# Fitting an antibody to a charged site on an AraC family regulator

This site asks a binder to satisfy opposite charges at once. Aspartates and glutamates share the surface with arginines, among exposed strand backbone and aromatic rings, so a side chain that suits one patch may be repelled by the next. The target is an AraC family transcriptional regulator from Betaproteobacteria, possibly a single domain of it, and the binder is an antibody Fv.

Target sequence: MTLYSTFEAFKAAAEEEGFDEVLVREWGPLHETAEHEHPFDVRAQMVSGDFWLTLNGQTQHLKPGDTFRVPRHTRHSEKYGPAGATFWAARAN

Starting antibody: VH: QVQLVETGGGLVQPGGSLRLSCEASEIDISKNRMTWVRQAPGKGLEWVSLIRTVRPNVLSDSLKGRFTVSRDNSKNTMNLEMNSLRAGDTAVYYCARLRSSGLPEGAVWGQGTTVTVSS VL: AIQLTQSPSSLSASVGDRVTITCQATHDISNFLNWYQQKPGKAPKLLIYDAYKLQTGVPSRFSGSGFGTTFTFTISSLQPEDIATYFCHQDYDLPRIFGPGTKVEIK

Predicted starting complex, target first:
Amino acid sequence: MTLYSTFEAFKAAAEEEGFDEVLVREWGPLHETAEHEHPFDVRAQMVSGDFWLTLNGQTQHLKPGDTFRVPRHTRHSEKYGPAGATFWAARAN
Amino acid sequence: QVQLVETGGGLVQPGGSLRLSCEASEIDISKNRMTWVRQAPGKGLEWVSLIRTVRPNVLSDSLKGRFTVSRDNSKNTMNLEMNSLRAGDTAVYYCARLRSSGLPEGAVWGQGTTVTVSS
Amino acid sequence: AIQLTQSPSSLSASVGDRVTITCQATHDISNFLNWYQQKPGKAPKLLIYDAYKLQTGVPSRFSGSGFGTTFTFTISSLQPEDIATYFCHQDYDLPRIFGPGTKVEIK
């Protein structure tokens, strides 16, 4: 379990693993997405708020400090809590 | 503050070559994704290339073989080498950091440098 | 590769009008869609990122919405300084292309 206290530390570790783009992603209150996919791998660390990620038939409730991955071409959907959520996201494009 | 400045534009004959440079201030090019975008007169924005911090640089498919992108970390510059130029390459060339890597910051663009290809 | 279209290609409206521009993508690009403003002789300026988020320092009359393939950019009350060309831009996949632009003028 590797948790990073700063964005810069998260970014450096993600780049060492071959992730070429690292972003702060912010989502508003109660935002939801339809099921979708993307052509890039994602590795992320929750920073604030609540996030429910559904993939592979399972829903995870993610809270600050939790990490998650979404491999490329993997169908998933997203729900965000009453305060929205922020996470650091690394993409391998 | 944060600034990108392009140089190297000019008038060139078809078949000629130019080297554009983008010098950054308050942005470390070695730690940022950097982009060239061009705009022909009266036309839209055309993505040209991306220099990445990890993984190979990417060029627009139509420009591969004629253009090359590189960086010089000691000078904090990004370069675009343009060869076999033709009239369709006439444009203002911008360097940009389109998406900040750290915070939800705005994109940063240079003022552009003009390349004119004519006989 | 992903292609973007915009409609209308140009429009003319009065000060105070509500202006709406649509961007269509050939593929589902989630919310990876941005909106830029470009005034003549100037570099583009980012207004909206991630489909709906207002960039810092951008007036609240600008907004965006959409997910998937259809995205909308709105100016709630057109001002004289909003005369510009507006471009959508996708950062879902490479190449990170721009839409063809919509020119906005005052009647």
């Amino acid at each position: 379990m590797t948790l990073y206290s700063t964005f810069e530390a998260f970014k450096a570790a993600a780049e060492e693993e071959g992730f070429d783009e690292v972003l702060v992603r912010e989502w508003g209150p109660l935002h939801e997405t339809a099921e979708h996919e993307h052509p890039f791998d994602v590795r992320a660390q929750m920073v604030s708020g609540d996030f429910w990620l559904t993939l592979n038939g399972q829903t995870q409730h993610l809270k600050p400090g939790d990490t998650f991955r979404v491999p490329r071409h993997t169908r998933h959907s997203e729900k965000y809590g009453p305060a929205g959520a922020t996470f650091w996201a690394a993409r391998a494009n | 503050q944060v600034q990108l400045v392009e140089t190297g534009g000019g008038l060139v004959q078809p078949g000629g070559s130019l080297r554009l440079s983008c010098e950054a201030s308050e942005i470390d090019i070695s730690k940022n994704r950097m982009t060239w975008v061009r705009q022909a007169p009266g036309k839209g924005l055309e993505w040209v290339s991306l220099i990445r911090t990890v993984r190979p640089n990417v060029l627009s498919d139509s420009l591969k073989g004629r253009f090359t992108v590189s960086r010089d970390n000691s000078k904090n510059t990004m370069n675009l080498e343009m060869n076999s130029l033709r009239a369709g390459d006439t444009a203002v060339y911008y360097c940009a950091r389109l998406r900040s890597s750290g915070l939800p910051e705005g994109a940063v663009w240079g003022q552009g440098t003009t390349v004119t290809v004519s006989s | 590769a992903i292609q973007l279209t915009q409609s209308p290609s140009s429009l003319s409206a009065s000060v105070g009008d509500r202006v709406t521009i649509t961007c269509q993508a050939t593929h589902d690009i989630s919310n990876f869609l941005n909106w830029y403003q470009q005034k003549p002789g100037k570099a583009p300026k980012l207004l909206i990122y991630d489909a709906y988020k207002l960039q810092t320092g951008v007036p609240s009359r600008f907004s965006g919405s959409g997910f998937g393939t259809t995205f909308t950019f709105t100016i709630s009350s057109l001002q004289p300084e909003d005369i510009a060309t507006y471009f959508c831009h996708q950062d879902y996949d490479l190449p990170r292309i721009f839409g063809p632009g919509t020119k906005v003028e005052i009647k």

Every structure and effect described here is computed, not measured. Numbering runs sequentially along each chain and follows no antibody scheme. Binder residues are labelled heavy or light, and each design is compared with its parent, the best design so far.

## 1. Heavy P104->K and light L94->F

Neither heavy P104 in CDR-H3 nor light L94 in CDR-L3 has a lasting contact with the target. With both replaced, the design ranks better and becomes the parent.

Light F94 rests against target N93, while heavy K104 has no consistent partner in this model. Elsewhere, heavy S101 and L103 meet target F7 and V24. The larger ring may fill space that leucine leaves open, though this pair alone cannot assign the credit.

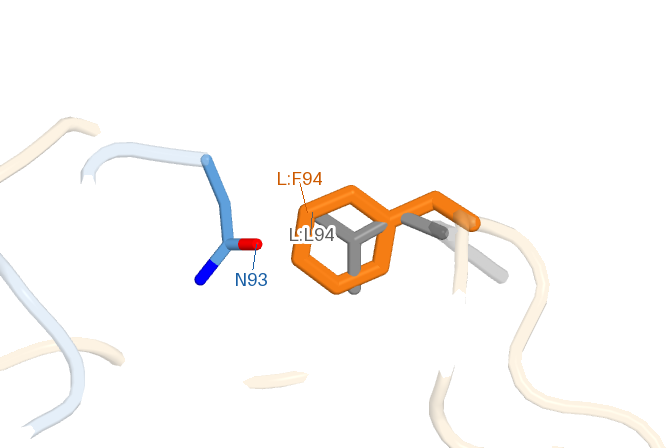
Light L94->F beside target N93, with the old side chain gray, the new one orange and target residues blue. Dashes in these pictures mark polar contacts in a single prediction; the text goes by what most predictions agree on, which may be fewer bonds.

## 2. Light R96->Y

Light R96 in CDR-L3 forms a salt bridge with target E21 and a hydrogen bond with target N93, and lies near the positive target R91. Tyrosine is predicted to strengthen binding, and the edit is kept.

Light Y96 only grazes target R91 and N93. Relieving repulsion between the two arginines probably outweighs the lost bonds, a reminder to check all of a charge's neighbours.

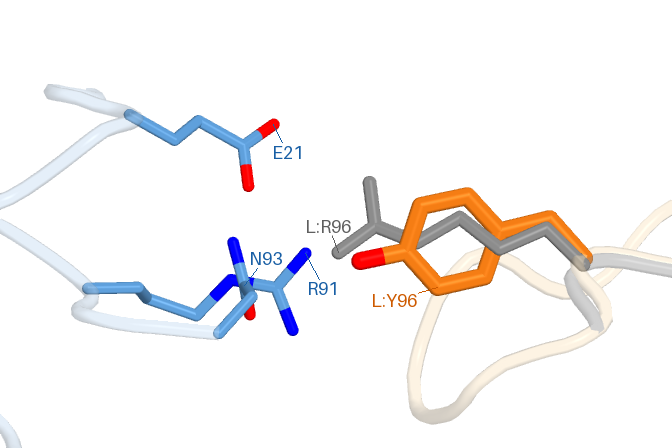
Light R96->Y with target E21, R91 and N93.

## 3. Light Y52->S and Q55->E

In CDR-L2, light Y52 hydrogen-bonds to the backbone of target E26, while light Q55 has no regular partner. The pair comes out ahead in the prediction, and both edits carry forward.

Neither new residue keeps hold of the target. Hydrogen bonds appear elsewhere, from heavy S101 to the target V24 backbone and from light S30 to target R25. The benefit may be an indirect resettling of the loops, caused by either edit or both.

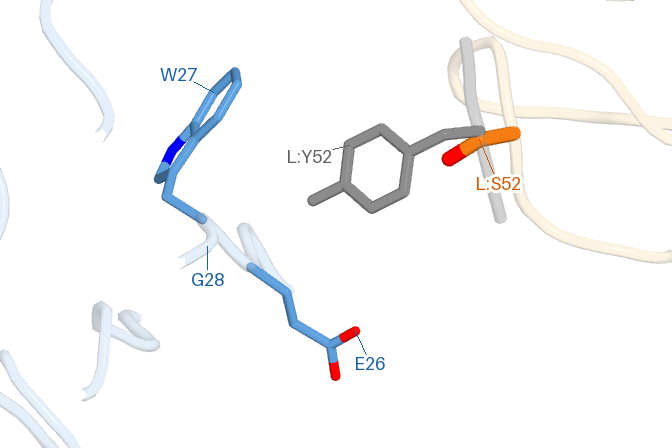
Light Y52->S near target E26, W27 and G28.

## 4. Light D91->E

Light D91 in CDR-L3 sits near the acidic target E21 and hydrogen-bonds through its backbone to target R91. Glutamate ranks about the same, so the parent stays.

The backbone bond survives, as suits a contact that needs no particular side chain. The close approach to target E21 disappears without evident benefit.

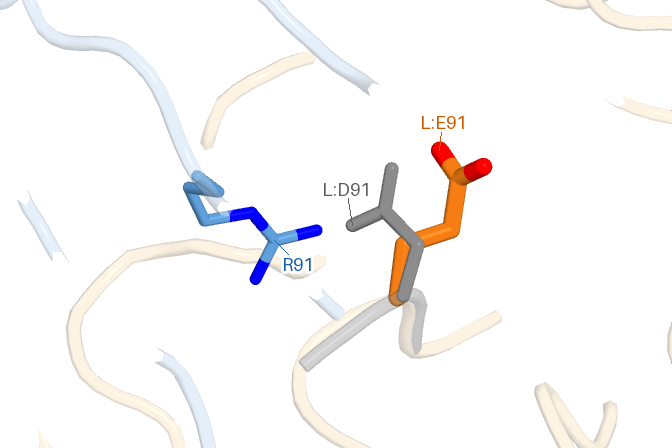
Light D91->E beside target R91.

## 5. Light Y96->D

Aspartate replaces the tyrosine that brushes target R91 and N93. This design ranks worse and is dropped.

An acid might seem a natural partner for target R91, but light D96 makes no stable target contact. It is probably too short, leaving a charge partly shielded from water with nothing to compensate.

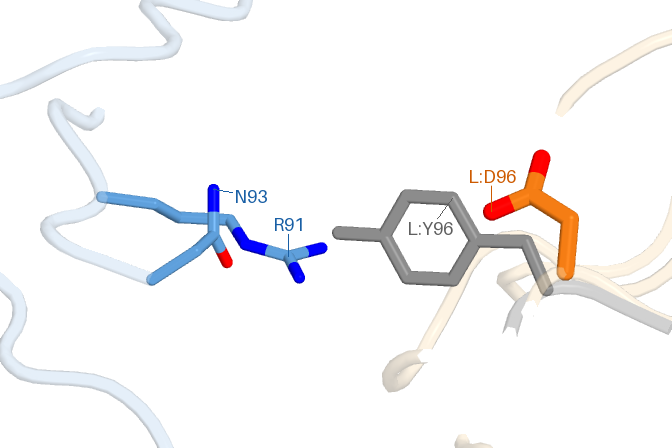
Light Y96->D with target R91 and N93.

## 6. Light D50->S

In the parent, light D50 of CDR-L2 only skims target V24 and R25. The prediction is essentially unchanged with serine, which is not adopted.

Light S50 has no persistent contact, while light Y96 gains a hydrogen bond to target R91. The acid appears dispensable despite the nearby arginine.

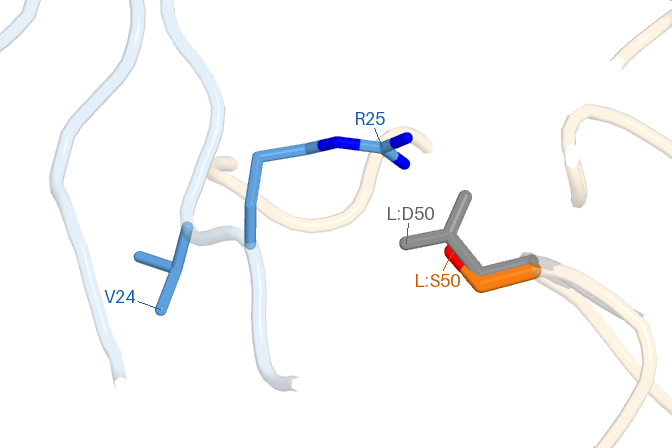
Light D50->S near target V24 and R25.

## 7. Heavy K104->I and light F94->L

Heavy K104 forms a salt bridge with target E8 in the current parent, and light F94 lies against target N93. Together the edits are predicted to weaken binding, and neither is kept.

Isoleucine loses the bridge, and leucine hardly reaches target N93. From this design alone, either loss could be responsible.

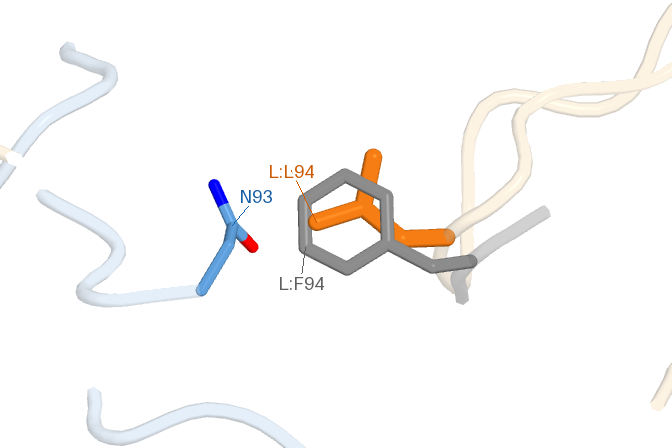
Light F94->L beside target N93.

## 8. Heavy R55->D and light F32->G

Heavy R55 in CDR-H2 contacts target D20 and A92, bonds to the target N93 backbone and lies near target R72. Light F32 in CDR-L1 nestles among target L23, R25, F40 and R91. The design ranks far worse and is discarded.

The antibody cannot be placed reliably, so there are no new contacts to read. An acid facing target D20 and the removal of a well-surrounded ring are both plausible causes.

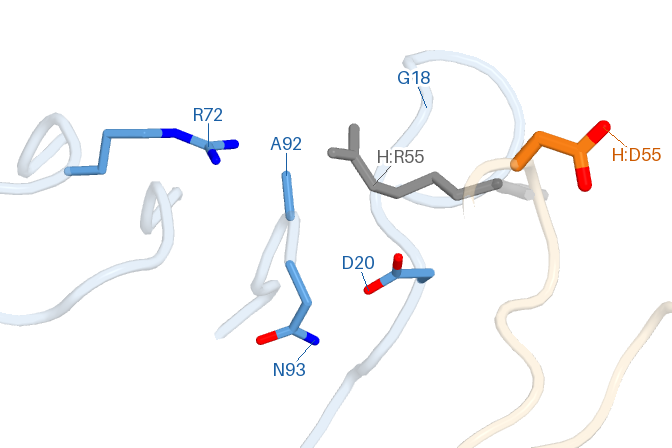
Heavy R55->D with target G18, D20, R72, A92 and N93.

## 9. Light S30->N

Light S30 in CDR-L1 hydrogen-bonds to target R25. Asparagine comes out level in the prediction, leaving the parent in place.

Light N30 keeps that bond and adds contact with target W27. Either small polar residue seems able to do the job.

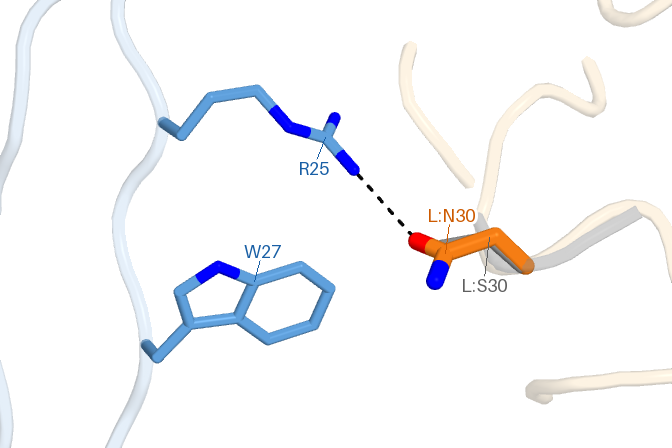
Light S30->N with target R25 and W27.

## 10. Light N31->K

Next along the loop, light N31 hydrogen-bonds to target R25 and leans on target W27. Lysine falls far behind in the prediction and is set aside.

Light K31 still meets the tryptophan but bonds to the target E26 backbone instead. Losing the bond to target R25 while bringing in a positive charge with no acidic partner may account for the drop.

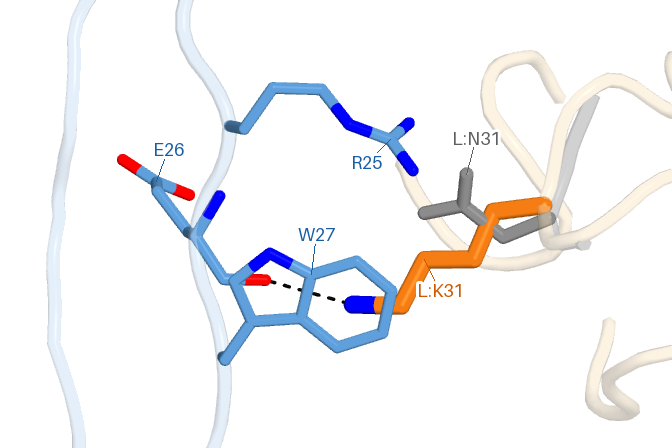
Light N31->K among target R25, E26 and W27.

## 11. Light F94->D

This edit swaps the ring lying against target N93 for a short acid. It is predicted to weaken binding greatly, so the parent stands.

Light D94 scarcely meets target N93. Heavy R52 also loses its bond to that residue's backbone, and heavy V54 parts from target E15 and F19. The ring may help seat both chains.

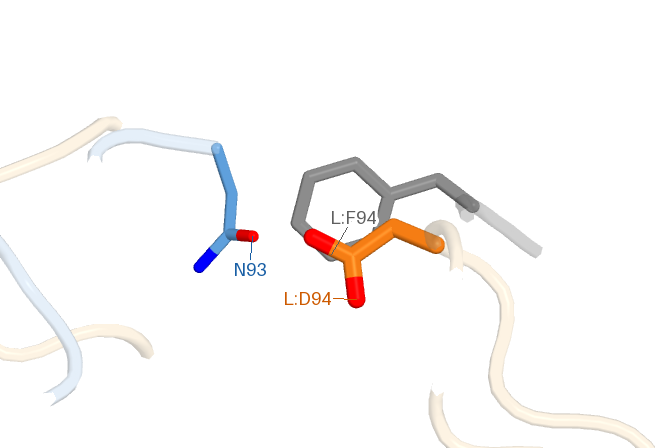
Light F94->D beside target N93.

## 12. Heavy S101->T and light F94->D

Heavy S101 in CDR-H3 touches target V24 and bonds to its backbone, while light F94 contacts target N93. The combination ranks far worse and is not retained.

Heavy T101 meets target K11 instead, light D94 makes only glancing contact, and heavy R52 loses its salt bridge with target D20. The aspartate alone causes a large drop in design 11, so threonine offers no rescue, but its own effect is unknown.

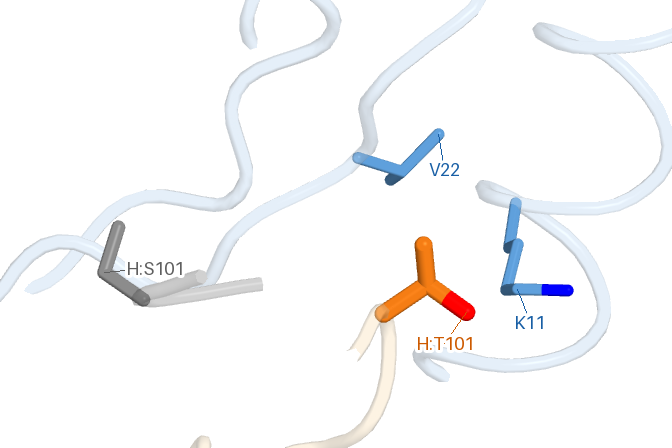
Heavy S101->T near target K11 and V22, with the old binder overlaid on the new pose.

## 13. Light S30->W

Tryptophan replaces the small serine that bonds to target R25. The design comes out far behind the parent in the prediction and is dropped.

Light W30 bonds to target H36 and presses against target H36 and E78. The bond to target R25 is gone, however, and light N31 leaves target W27. The bulky ring probably displaces the loop.

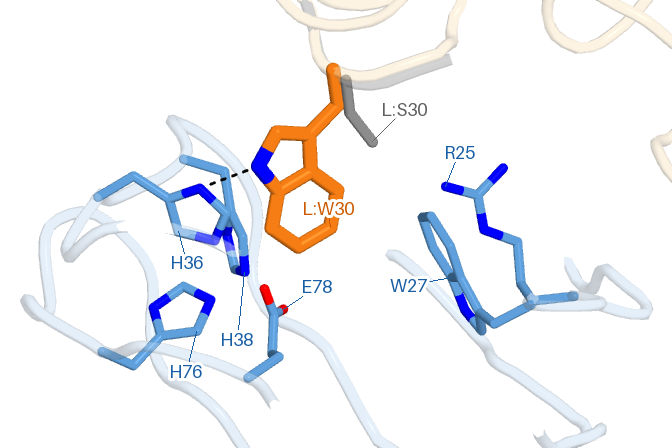
Light S30->W with target R25, W27, H36, H38, H76 and E78.

## 14. Light S30->Y

The same serine, partner to target R25, now becomes tyrosine. This ranks worse, and serine stays.

Light Y30 touches target W27 and hydrogen-bonds to target H36, H76 and E78. As with tryptophan, the bond to target R25 and the contact of light N31 with target W27 vanish. The added bonds apparently do not repay disturbing that arrangement.

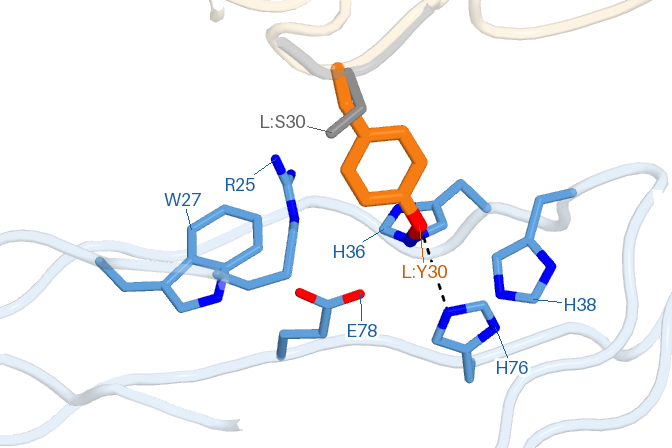
Light S30->Y with target R25, W27, H36, H38, H76 and E78.

## 15. Heavy R33->K and light Y96->F

Heavy R33 in CDR-H1 lies against target E21 and forms a salt bridge with it, while light Y96 grazes target R91 and N93. These edits are predicted to weaken binding and are left out.

Heavy K33 keeps the bridge and bonds to the target D20 backbone, but loses the packing. Light F96 only brushes target R91. Arginine's broad tip or tyrosine's hydroxyl may matter, and the pair cannot tell us which.

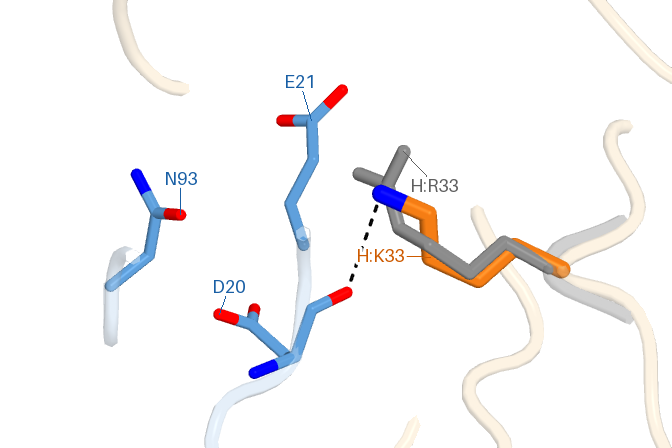
Heavy R33->K near target D20, E21 and N93.

## 16. Heavy K104->I

Here the lysine paired with target E8 changes alone. The design ranks about level with the parent, which is retained.

Heavy I104 has no lasting target contact, so the salt bridge seems to contribute little. By comparison, the decline in design 7 points to light F94->L, at least alongside this isoleucine.

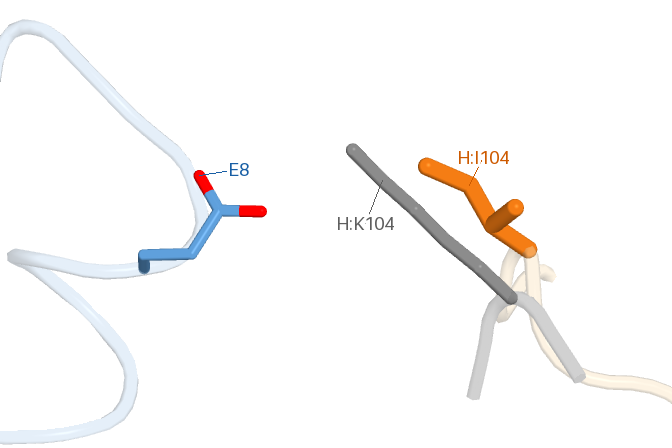
Heavy K104->I beside target E8.

## 17. Heavy R52->K and G102->D

Heavy R52 in CDR-H2 rests on target D20, forms a salt bridge with it and bonds to the target N93 backbone. Heavy G102 in CDR-H3 skims target F7, V22, L23 and V24. The prediction puts this pair far behind, and neither edit is kept.

Heavy K52 retains only the salt bridge. Heavy D102 meets target F7 but brings its charge near target E8. Lost arginine contacts, crowding and repulsion could each contribute.

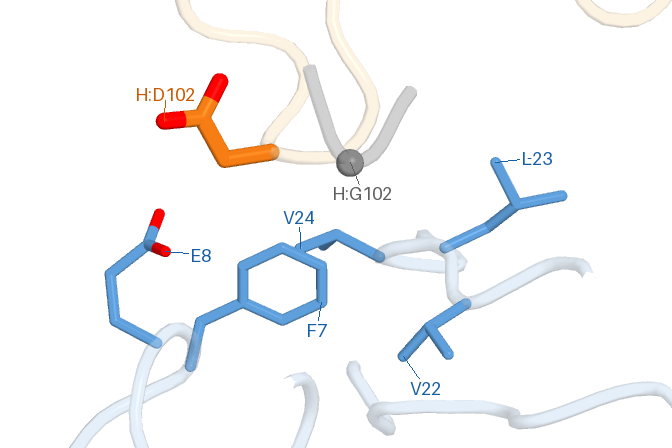
Heavy G102->D among target F7, E8, V22, L23 and V24.

## 18. Light N31->R

Arginine replaces the asparagine that bonds to target R25 and touches target W27. Predicted binding is about the same, and the parent remains.

Light R31 keeps the tryptophan contact and, although close to target R25, reaches target E78 for a salt bridge. That partner, which lysine lacks in design 10, may offset the repulsion. Positive charge alone therefore does not explain the lysine result.

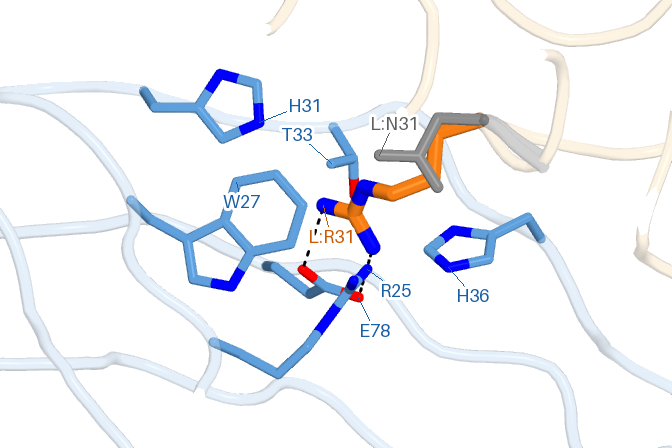
Light N31->R near target R25, W27 and E78, with the old binder overlaid on the new pose.

## What this target wants

The overall best is design 3, carrying heavy P104->K and light Y52->S, Q55->E, L94->F and R96->Y. It ranks far better than the start, and its interface is predicted with confidence.

Final antibody: VH: QVQLVETGGGLVQPGGSLRLSCEASEIDISKNRMTWVRQAPGKGLEWVSLIRTVRPNVLSDSLKGRFTVSRDNSKNTMNLEMNSLRAGDTAVYYCARLRSSGLKEGAVWGQGTTVTVSS VL: AIQLTQSPSSLSASVGDRVTITCQATHDISNFLNWYQQKPGKAPKLLIYDASKLETGVPSRFSGSGFGTTFTFTISSLQPEDIATYFCHQDYDFPYIFGPGTKVEIK

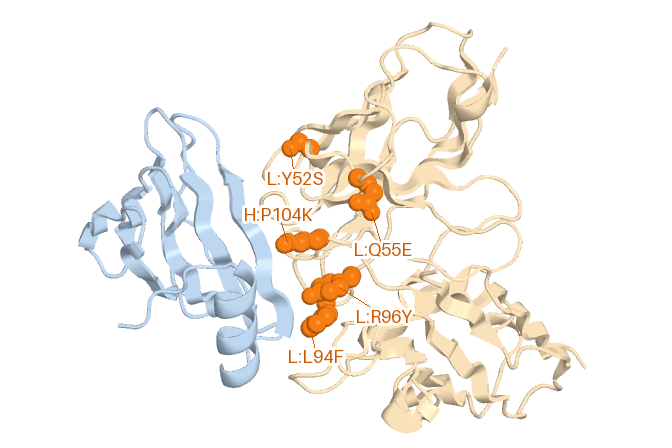
The final complex, with the target pale blue, the binder pale orange and side chains that differ from the start as orange spheres.

On the heavy chain, the predictions favor keeping R33, R52 and R55 against the acidic target D20 and E21, with V54 packed nearby and small residues at 101 and 102 beside the target strand. The arginines and small residues are edited only in pairs, and heavy V54 not at all, so their individual importance is uncertain. Heavy 104 can give up its charge.

On the light chain, aromatic residues supply much of the modelled packing: F32 among target L23, R25, F40 and R91, Y92 along target H38 to F40, and F94 against target N93. Of these, light F94 has the most direct support. Near target R25, the predictions favor serine or asparagine at light 30 and asparagine at light 31, where arginine is also tolerated. Beside target R91, they prefer neutral tyrosine at light 96 to arginine or aspartate.

The predictions argue against large rings at light 30, lysine at light 31 and aspartate at light 94. They favor side chains that suit their whole neighbourhood, since extra hydrogen bonds or salt bridges do not by themselves make a design rank better.